Mutating a nanobody against a Curtobacterium DUF1508 protein

The surface this nanobody covers consists of one face of a helix, an adjoining strand near the N-terminus, and part of the C-terminal tail. It belongs to a DUF1508 domain-containing protein from Curtobacterium. All structures and binding outcomes here are computed, and none has been checked by experiment.

Target sequence: MQAITWRHDSGAHWTARRDGIVVGTIDQGQGYELHSTDGTIRGSHNSLGNAQAQLDAWAAWTIGPDRS

Starting nanobody: EVQLVESGGGLVQPGGSLRLSCAASGFTADIYLTAWFRQAPGKEREGVSGILNVAGITYYADSVKGRFTISSDNAKNTVYLQMNSLRPEDTAVYYCARFEIDPSPPVSYVSGEYWGKGTLVTVSS

In silico complex, binder last:
């Protein structure tokens, strides 16, 4: 399982990377709007942490950890 | 000691229903995903469904959408997978997993990973 690194690119915009590859973005308006790069995940959240958690959970669930 | 205990597996006819339970104890994380994975003989383990304990977010594999429903009873620290319209291809060992998430900026990551022992579901005539 690889960590997702979040970067605050500008005032209301964040970019998530895993292994150097952009996997999602968050844009802040009235709430925090998460979009995955492949379009499969979208979410509106009241906090940055919850938006980040949605993407982390998606990555954990879709890739699945090694059973070992 | 942290623990995940699955139950509810068994033999069921095609078109039938089962409800799996995953009872959790000993966990202290504030944000976590509880997820079901399955592995059929000769196949890779695949994600089935997951529920994030914040924001009411659920995840489903395309193959189970409309047939399976994940839910939680946080007072009992238990997650359920209601499986309806079961098919022979749903036959697998179903595993409950919990992924603890640390959303501390600038890095959010899975800070813990725990697995149950699995419960067998067999869908056959």
């Amino acid at each position: 399982m690889q960590a997702i690194t979040w970067r605050h690119d500008s005032g209301a915009h964040w970019t998530a990377r895993r292994d150097g590859i952009v996997v999602g973005t968050i844009d802040q308006g009235q709430g925090y709007e998460l979009h995955s790069t492949d379009g499969t995940i979208r979410g509106s959240h009241n906090s940055l942490g919850n938006a980040q958690a949605q993407l982390d959970a998606w990555a954990a669930w879709t890739i699945g950890p090694d059973r070992s | 000691e942290v623990q995940l205990v699955e139950s509810g597996g068994g033999l069921v006819q095609p078109g039938g229903s089962l409800r799996l339970s995953c009872a959790a104890s000993g966990f202290t994380a504030d944000i976590y995903l509880t997820a079901w994975f399955r592995q059929a003989p000769g196949k890779e383990r695949e994600g089935v469904s997951g529920i994030l304990n914040v924001a009411g977010i659920t995840y489903y594999a395309d193959s189970v959408k409309g047939r399976f429903t994940i839910s939680s009873d946080n007072a009992k620290n238990t997650v359920y997978l209601q499986m309806n319209s079961l098919r022979p291809e749903d036959t697998a060992v179903y595993y409950c997993a919990r992924f603890e998430i640390d959303p501390s900026p600038p890095v959010s990551y899975v800070s813990g990973e725990y697995w149950g022992k699995g419960t067998l579901v067999t869908v056959s005539s």

Residues are numbered sequentially along each chain, not by an antibody scheme. Each design is made from and compared with the incumbent, the best so far, which is initially the starting nanobody. Mutations are always in the binder.

Ala35→Val + Glu113→Gly alters two marginal contacts: Ala35 in CDR1 grazes the target's Trp61, and Glu113 in CDR3 grazes its Pro65. The pair is predicted to diminish binding. No reliable complex emerges, so the contacts cannot show which mutation is responsible.

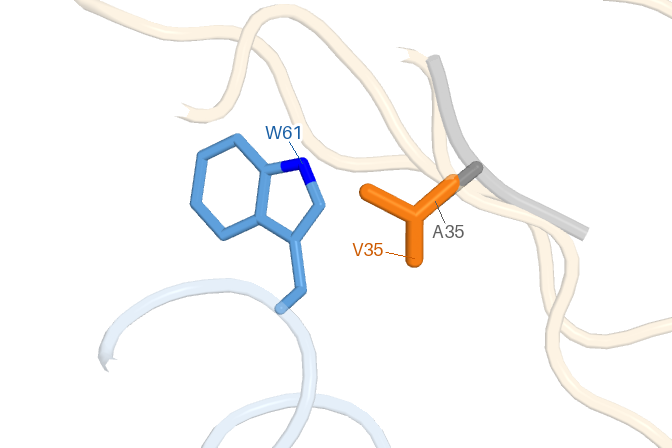
Ala35→Val is overlaid on the incumbent's pose near Trp61, with the old side chain gray, the new one orange and target residues blue. Only one of the repeated predictions is pictured each time, with dashes for its possible hydrogen bonds; some don't hold up in repeat predictions, and the text doesn't count them.

Tyr109→Arg replaces a CDR3 residue whose backbone hydrogen-bonds to the target's Asp56. Predicted binding is about the same, and the incumbent stays. Arginine only brushes Ala3 and Asp56, forming no salt bridge, and the binder's Ser108 loses its backbone bond to the target's Ile4.

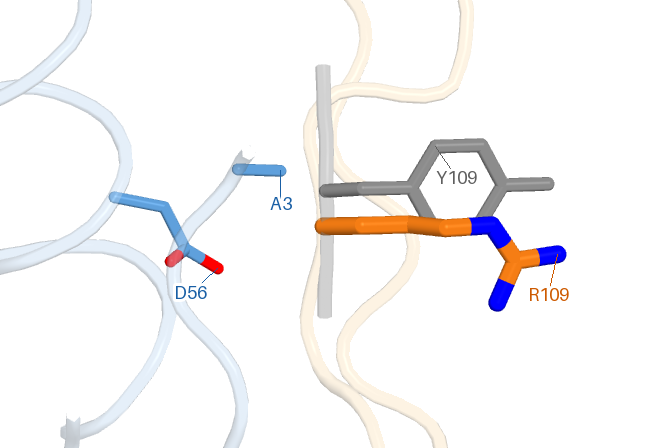
Tyr109→Arg is shown with the target's Ala3 and Asp56.

Ile31→Asp changes a CDR1 side chain in light contact with the target's Asn50 and Ala53. This is predicted to diminish binding, and the model finds no convincing placement. A carboxylate may be costly to shield from water beside an alanine, which offers it no partner.

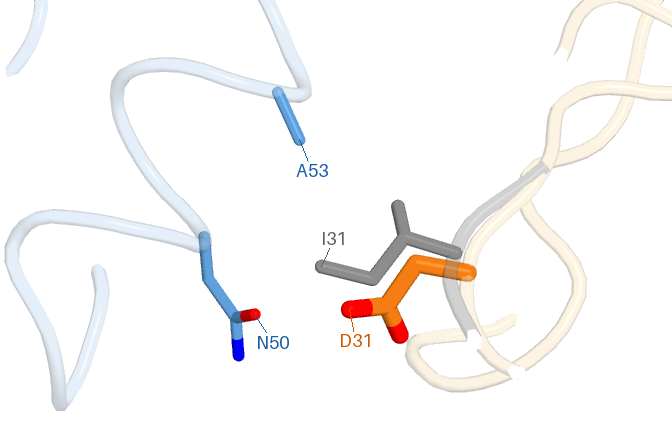
Ile31→Asp is overlaid on the incumbent's pose beside the target's Asn50 and Ala53.

Ala55→Thr enlarges a CDR2 residue that just reaches the target's His45. Binding is predicted to hold roughly level. Threonine rests against the target's Asn50, while the binder's Ser108 gains contact with Gln52 and loses its backbone bond to Ile4. These shifts may offset each other.

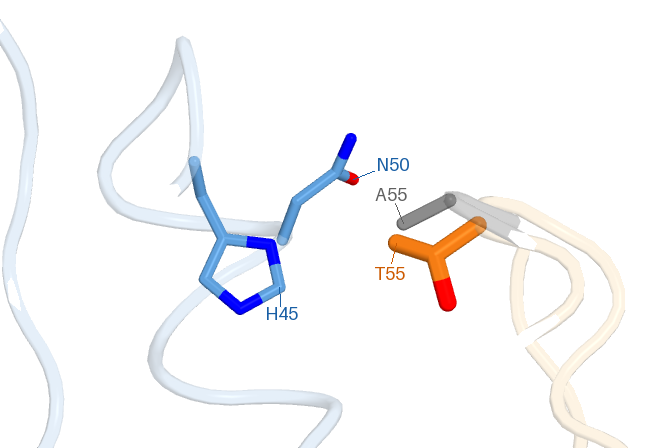
Ala55→Thr is shown with the target's His45 and Asn50.

Ala55→Asn puts an amide at the same glancing contact with His45. The prediction is essentially unchanged, so alanine remains. Asparagine does hydrogen-bond to His45, but a bond at the rim probably does little more than replace one to water.

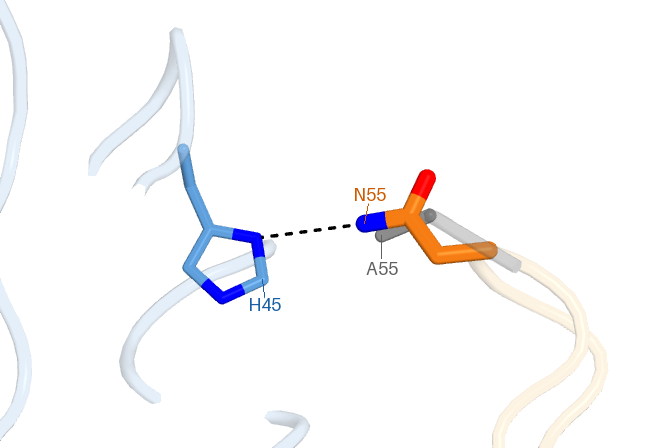
Ala55→Asn is shown with the target's His45.

Tyr59→Phe + Pro103→Thr spans two loops. Tyr59 in CDR2 lies against the target's Ala57, Trp58 and Trp61 and hydrogen-bonds to the Gln54 backbone, while Pro103 in CDR3 sits on the target's Gly49. The combination is predicted to boost binding and becomes the incumbent. Phenylalanine gives up the hydrogen bond but keeps the nonpolar contacts, and threonine reaches Ala53 as well as Gly49. Broader coverage of the helix may help, though neither mutation is isolated.

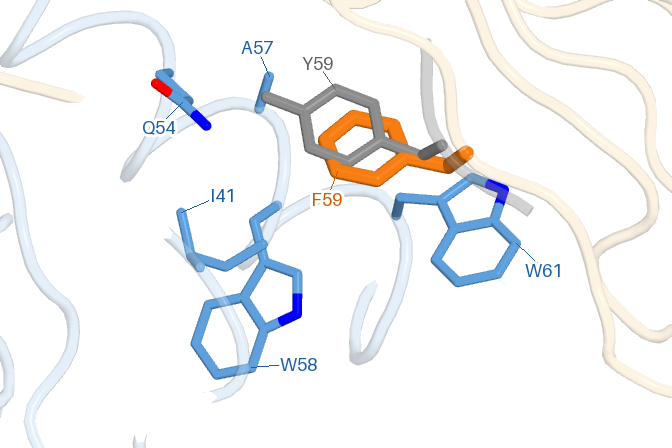
Tyr59→Phe is shown with the target's Ile41, Gln54, Ala57, Trp58 and Trp61.

Ile31→Phe + Ser108→Trp introduces two aromatic rings. Ile31 now rests on the target's Ala53, and Ser108 in CDR3 pairs backbone to backbone with Ile4 while also hydrogen-bonding to Trp6 and Asp56. Together they are predicted to diminish binding sharply. The complex no longer has a dependable structure. Crowding at either site is plausible, as is the loss of the serine hydroxyl.

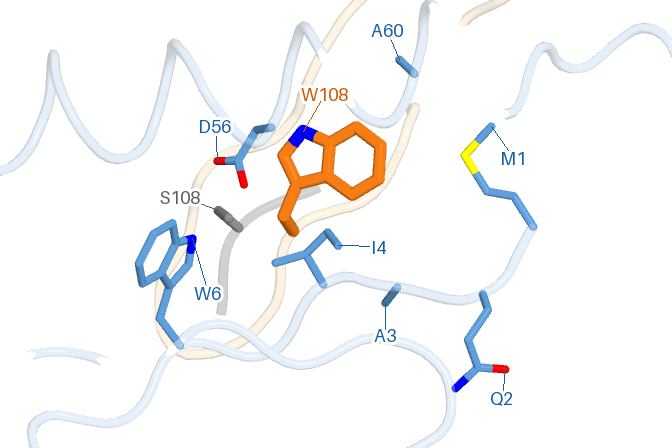
Ser108→Trp is shown with the target's Met1, Gln2, Ala3, Ile4, Trp6, Asp56 and Ala60.

Pro106→Met + Ser108→Trp combines that replacement of the hydrogen-bonding serine with a change at CDR3's Pro106, whose backbone pairs with the target's Trp6. This design is predicted to diminish binding. Both backbone pairings survive, and tryptophan spreads over Trp6, Gly49, Gln52, Ala53 and Asp56, hydrogen-bonding to Gln52. However, serine's bonds to Trp6 and Asp56 disappear, and the binder's Ile101 leaves Ala53. The added surface apparently does not repay those losses, although methionine may share the blame.

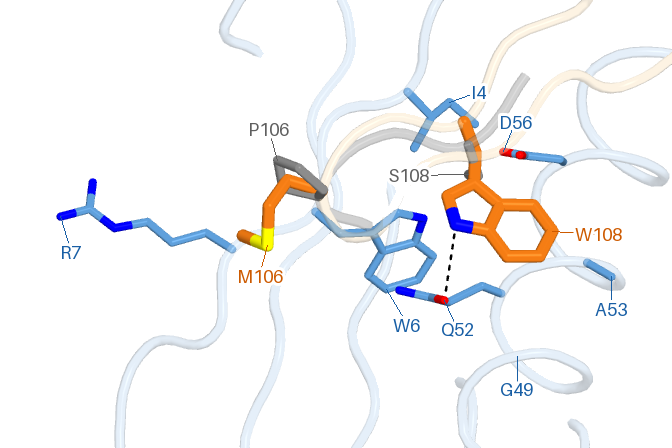
Ser108→Trp and Pro106→Met are shown with the target's Ile4, Trp6, Arg7, Gly49, Gln52, Ala53 and Asp56.

Leu33→Arg + Ser108→Gly replaces a CDR1 leucine resting on the target's Ala57 and removes the side chain of the serine bonded to Ile4, Trp6 and Asp56. The mutations are predicted to diminish binding greatly, leaving no trustworthy pose. Arginine would bring charge to a nonpolar patch and glycine has no hydroxyl, so either could be harmful.

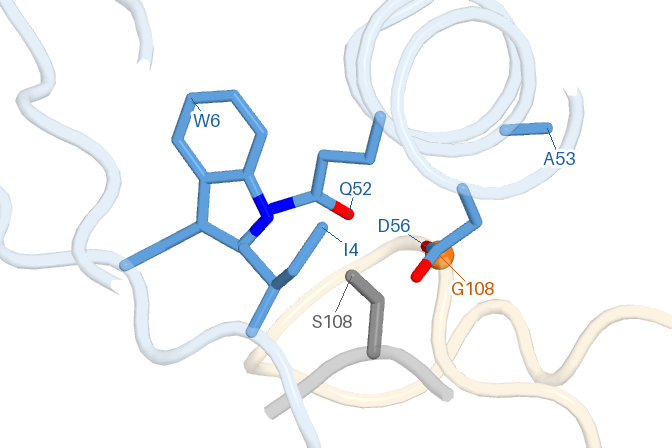
Ser108→Gly is overlaid on the incumbent's pose with the target's Ile4, Trp6, Gln52, Ala53 and Asp56.

Gly50→Lys + Phe59→Arg adds two positive charges to CDR2, where Gly50 skims the target's Trp61 and Phe59 covers Ala57, Trp58 and Trp61. This is predicted to diminish binding severely. The model cannot settle on a complex, perhaps because long charged side chains fit poorly against this hydrophobic patch.

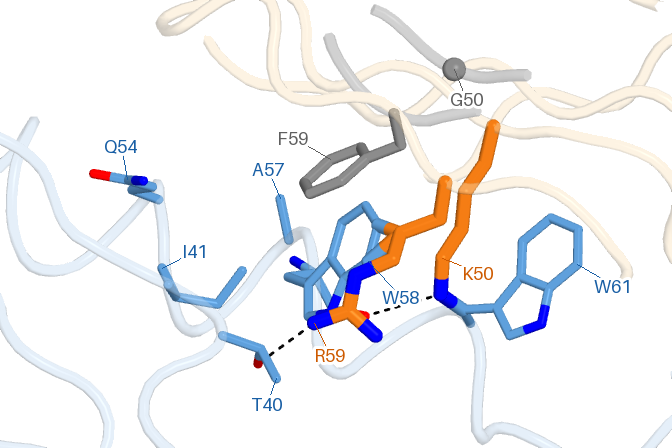
Phe59→Arg and Gly50→Lys are shown with the target's Thr40, Ile41, Gln54, Ala57, Trp58 and Trp61.

Ala35→Ile + Tyr109→Lys changes the alanine at the fringe of the target's Trp61 and the tyrosine now lying against its Ala3. The pair is predicted to boost binding substantially and takes over as the incumbent. Isoleucine makes firm contact with Trp61, and lysine keeps the Ala3 contact while its backbone bonds to Asp56. The binder's Phe99 leaves Ala60. Isoleucine may fill a gap, and lysine's charge may suit the nearby aspartate, but credit cannot be divided. Valine at 35 came with a different partner mutation, so that earlier loss does not rule out a benefit from size.

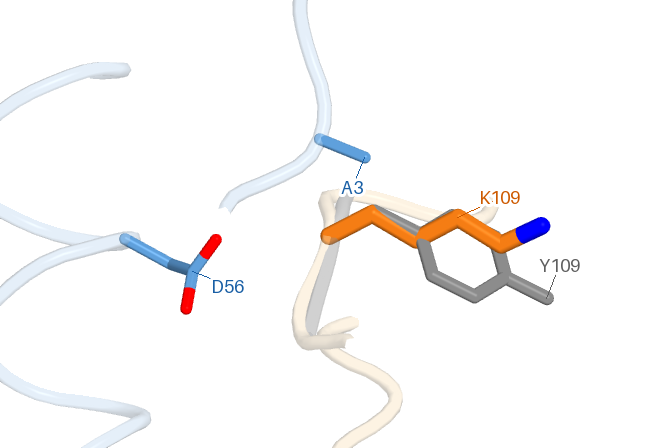
Tyr109→Lys is shown with the target's Ala3 and Asp56.

Phe99→Ile + Ser108→Arg alters a CDR3 phenylalanine with no steady target contact, along with the serine that links Ile4, Trp6 and Asp56. The design is predicted to diminish binding heavily. Arginine forms a salt bridge with Asp56, hydrogen-bonds to Gln52 and touches Trp6, while the binder's Ile99 and Glu113 engage the target's tail. Yet the pairing with Ile4 is gone, the binder's Ile101 leaves Ala53, and Thr103 leaves both Gly49 and Ala53. The long side chain may lever CDR3 away from the helix.

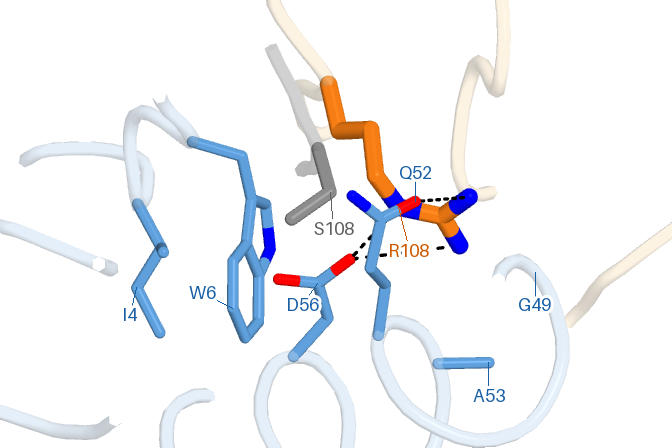
Ser108→Arg is shown with the target's Ile4, Trp6, Gly49, Gln52, Ala53 and Asp56.

Pro106→Ser acts alone on the residue whose backbone pairs with the target's Trp6. It is predicted to boost binding, and serine is carried forward. The pairing persists, the backbone of the binder's Ser104 gains a hydrogen bond to Gln52, and Phe99 meets Pro65. Since the new contacts arise elsewhere, removing the proline ring probably lets the loop settle better.

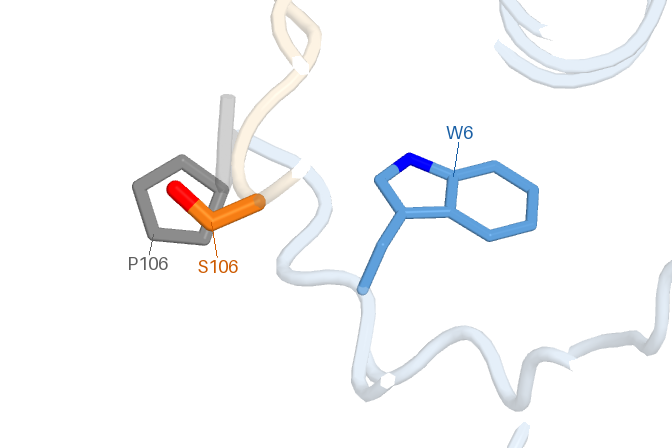
Pro106→Ser is shown with the target's Trp6.

Ile35→Ala + Pro105→Gly trims the isoleucine against the target's Trp61 and a CDR3 proline that lightly meets Trp6, Leu48 and Gln52. Trimming both is predicted to diminish binding. The smaller residues keep those same neighbors, and the binder's Leu52 and Phe99 gain contacts with Gln54 and Ala60 respectively. The contacts do not explain the loss, though thinner packing or a floppier loop could.

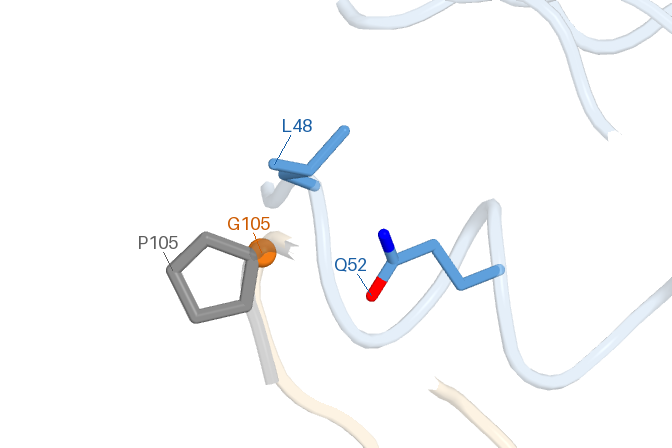
Pro105→Gly is shown with the target's Leu48 and Gln52.

Gly50→Asp + Phe59→Trp returns to the glycine beside the target's Trp61 and the ring over Ala57, Trp58 and Trp61. These mutations are predicted to diminish binding drastically, and no credible arrangement is found. Both designs that put a charge at binder position 50 lose their pose, suggesting little tolerance there, but both also change position 59.

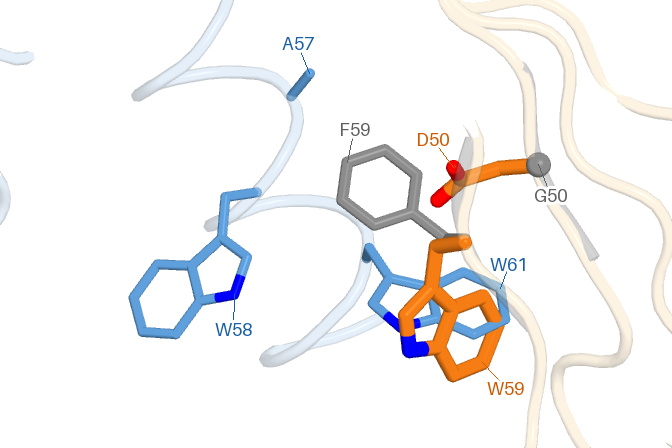
Phe59→Trp and Gly50→Asp are overlaid on the incumbent's pose with the target's Ala57, Trp58 and Trp61.

Phe59→Tyr + Ser106→Tyr restores the hydroxyl on the ring facing that patch and enlarges the serine paired with the target's Trp6. Predicted binding hardly moves, and the incumbent stands. Tyr59 touches Trp58 and Trp61 but not Ala57, and Tyr106 keeps the backbone bond. Unless the effects cancel, either ring serves at 59, and position 106 has room for a large side chain.

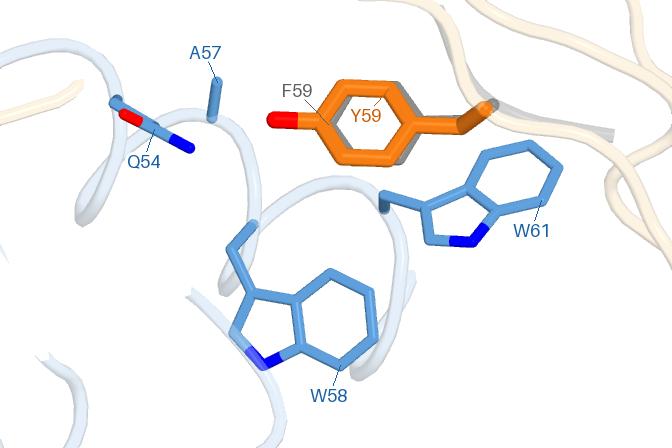
Phe59→Tyr is shown with the target's Gln54, Ala57, Trp58 and Trp61.

Phe59→Arg, on its own, replaces the ring covering the target's Ala57, Trp58 and Trp61. The swap is predicted to diminish binding. Arginine retains both tryptophans but loses Ala57. The binder's Phe99 shifts from Pro65 to Ala60, and Leu52 gains Gln54. Tyrosine also misses Ala57, so the likelier cause is trading an aromatic ring for a flexible, charged group. The pose survives, hinting that Lys50 contributed to the earlier collapse, although the incumbent has since changed.

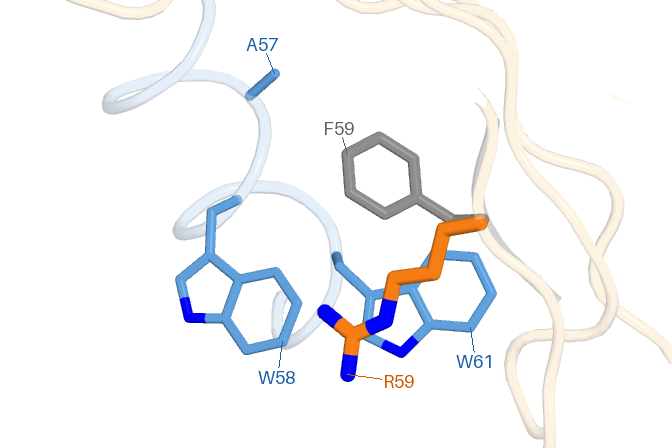
Phe59→Arg is shown with the target's Ala57, Trp58 and Trp61.

Ile57→Arg + Thr103→Gln lengthens a CDR2 residue resting on the target's Gln54 and the CDR3 residue over Gly49 and Ala53. The two are predicted to diminish binding by a wide margin. Arginine still meets Gln54, and glutamine hydrogen-bonds to Asp56 and the Gly49 backbone. The binder's Leu52 gains Ala53 and its Ala55 gains Asn50, but Ile31 and Ile101 lose Ala53 and Val54 loses Asn50. The new polar bonds seem to come at the cost of a close fit along the helix.

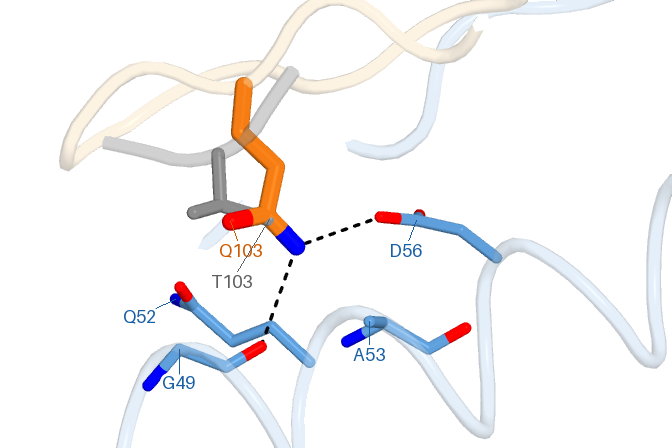
Thr103→Gln is shown with the target's Gly49, Gln52, Ala53 and Asp56.

The best design overall carries Ala35→Ile + Tyr59→Phe + Pro103→Thr + Pro106→Ser + Tyr109→Lys. It has a confidently modelled interface and is predicted to bind far better than the starting nanobody.

Final nanobody: EVQLVESGGGLVQPGGSLRLSCAASGFTADIYLTIWFRQAPGKEREGVSGILNVAGITFYADSVKGRFTISSDNAKNTVYLQMNSLRPEDTAVYYCARFEIDTSPSVSKVSGEYWGKGTLVTVSS

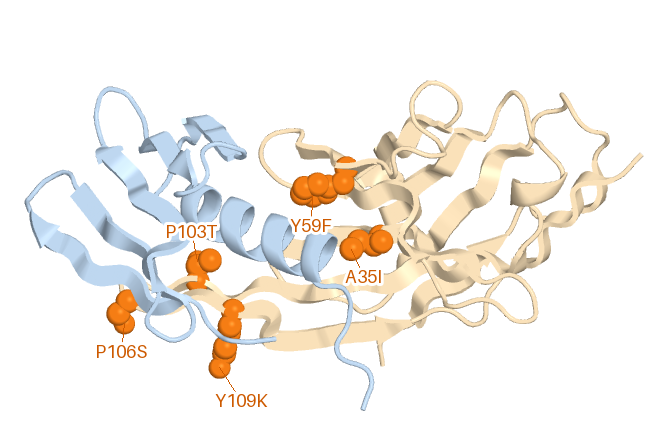
The whole final complex is shown with the target pale blue, the binder pale orange, and side chains that differ from the start as orange spheres.

On the target's helix, the predictions favor close, mostly nonpolar cover. Ala53 and Ala57 are met by the binder's Ile31, Leu33, Leu52 and Ile101, with compact Thr103 over Gly49 and Ala53. The patch around Trp58 and Trp61 suits phenylalanine or tyrosine at binder position 59, and probably isoleucine at 35. In the tail, Pro65 is covered by the binder's aromatic Phe37, Phe99 and Trp115.

Along the target's strand, the predictions favor backbone pairing from binder positions 106 and 108 to Trp6 and Ile4. Serine outperforms proline at 106, where tyrosine also appears acceptable. At 108, small, polar serine bonds to both Trp6 and Asp56, and every design replacing it fares worse, though always alongside another mutation. Lys109 next door covers Ala3 and offers its backbone to Asp56.

The predictions argue against charge at binder positions 31 and 59 and, less certainly, at 33 and 50. They also discourage long or bulky side chains at 103 and 108, where new hydrogen bonds or a salt bridge come with lost packing against the target's Ala53.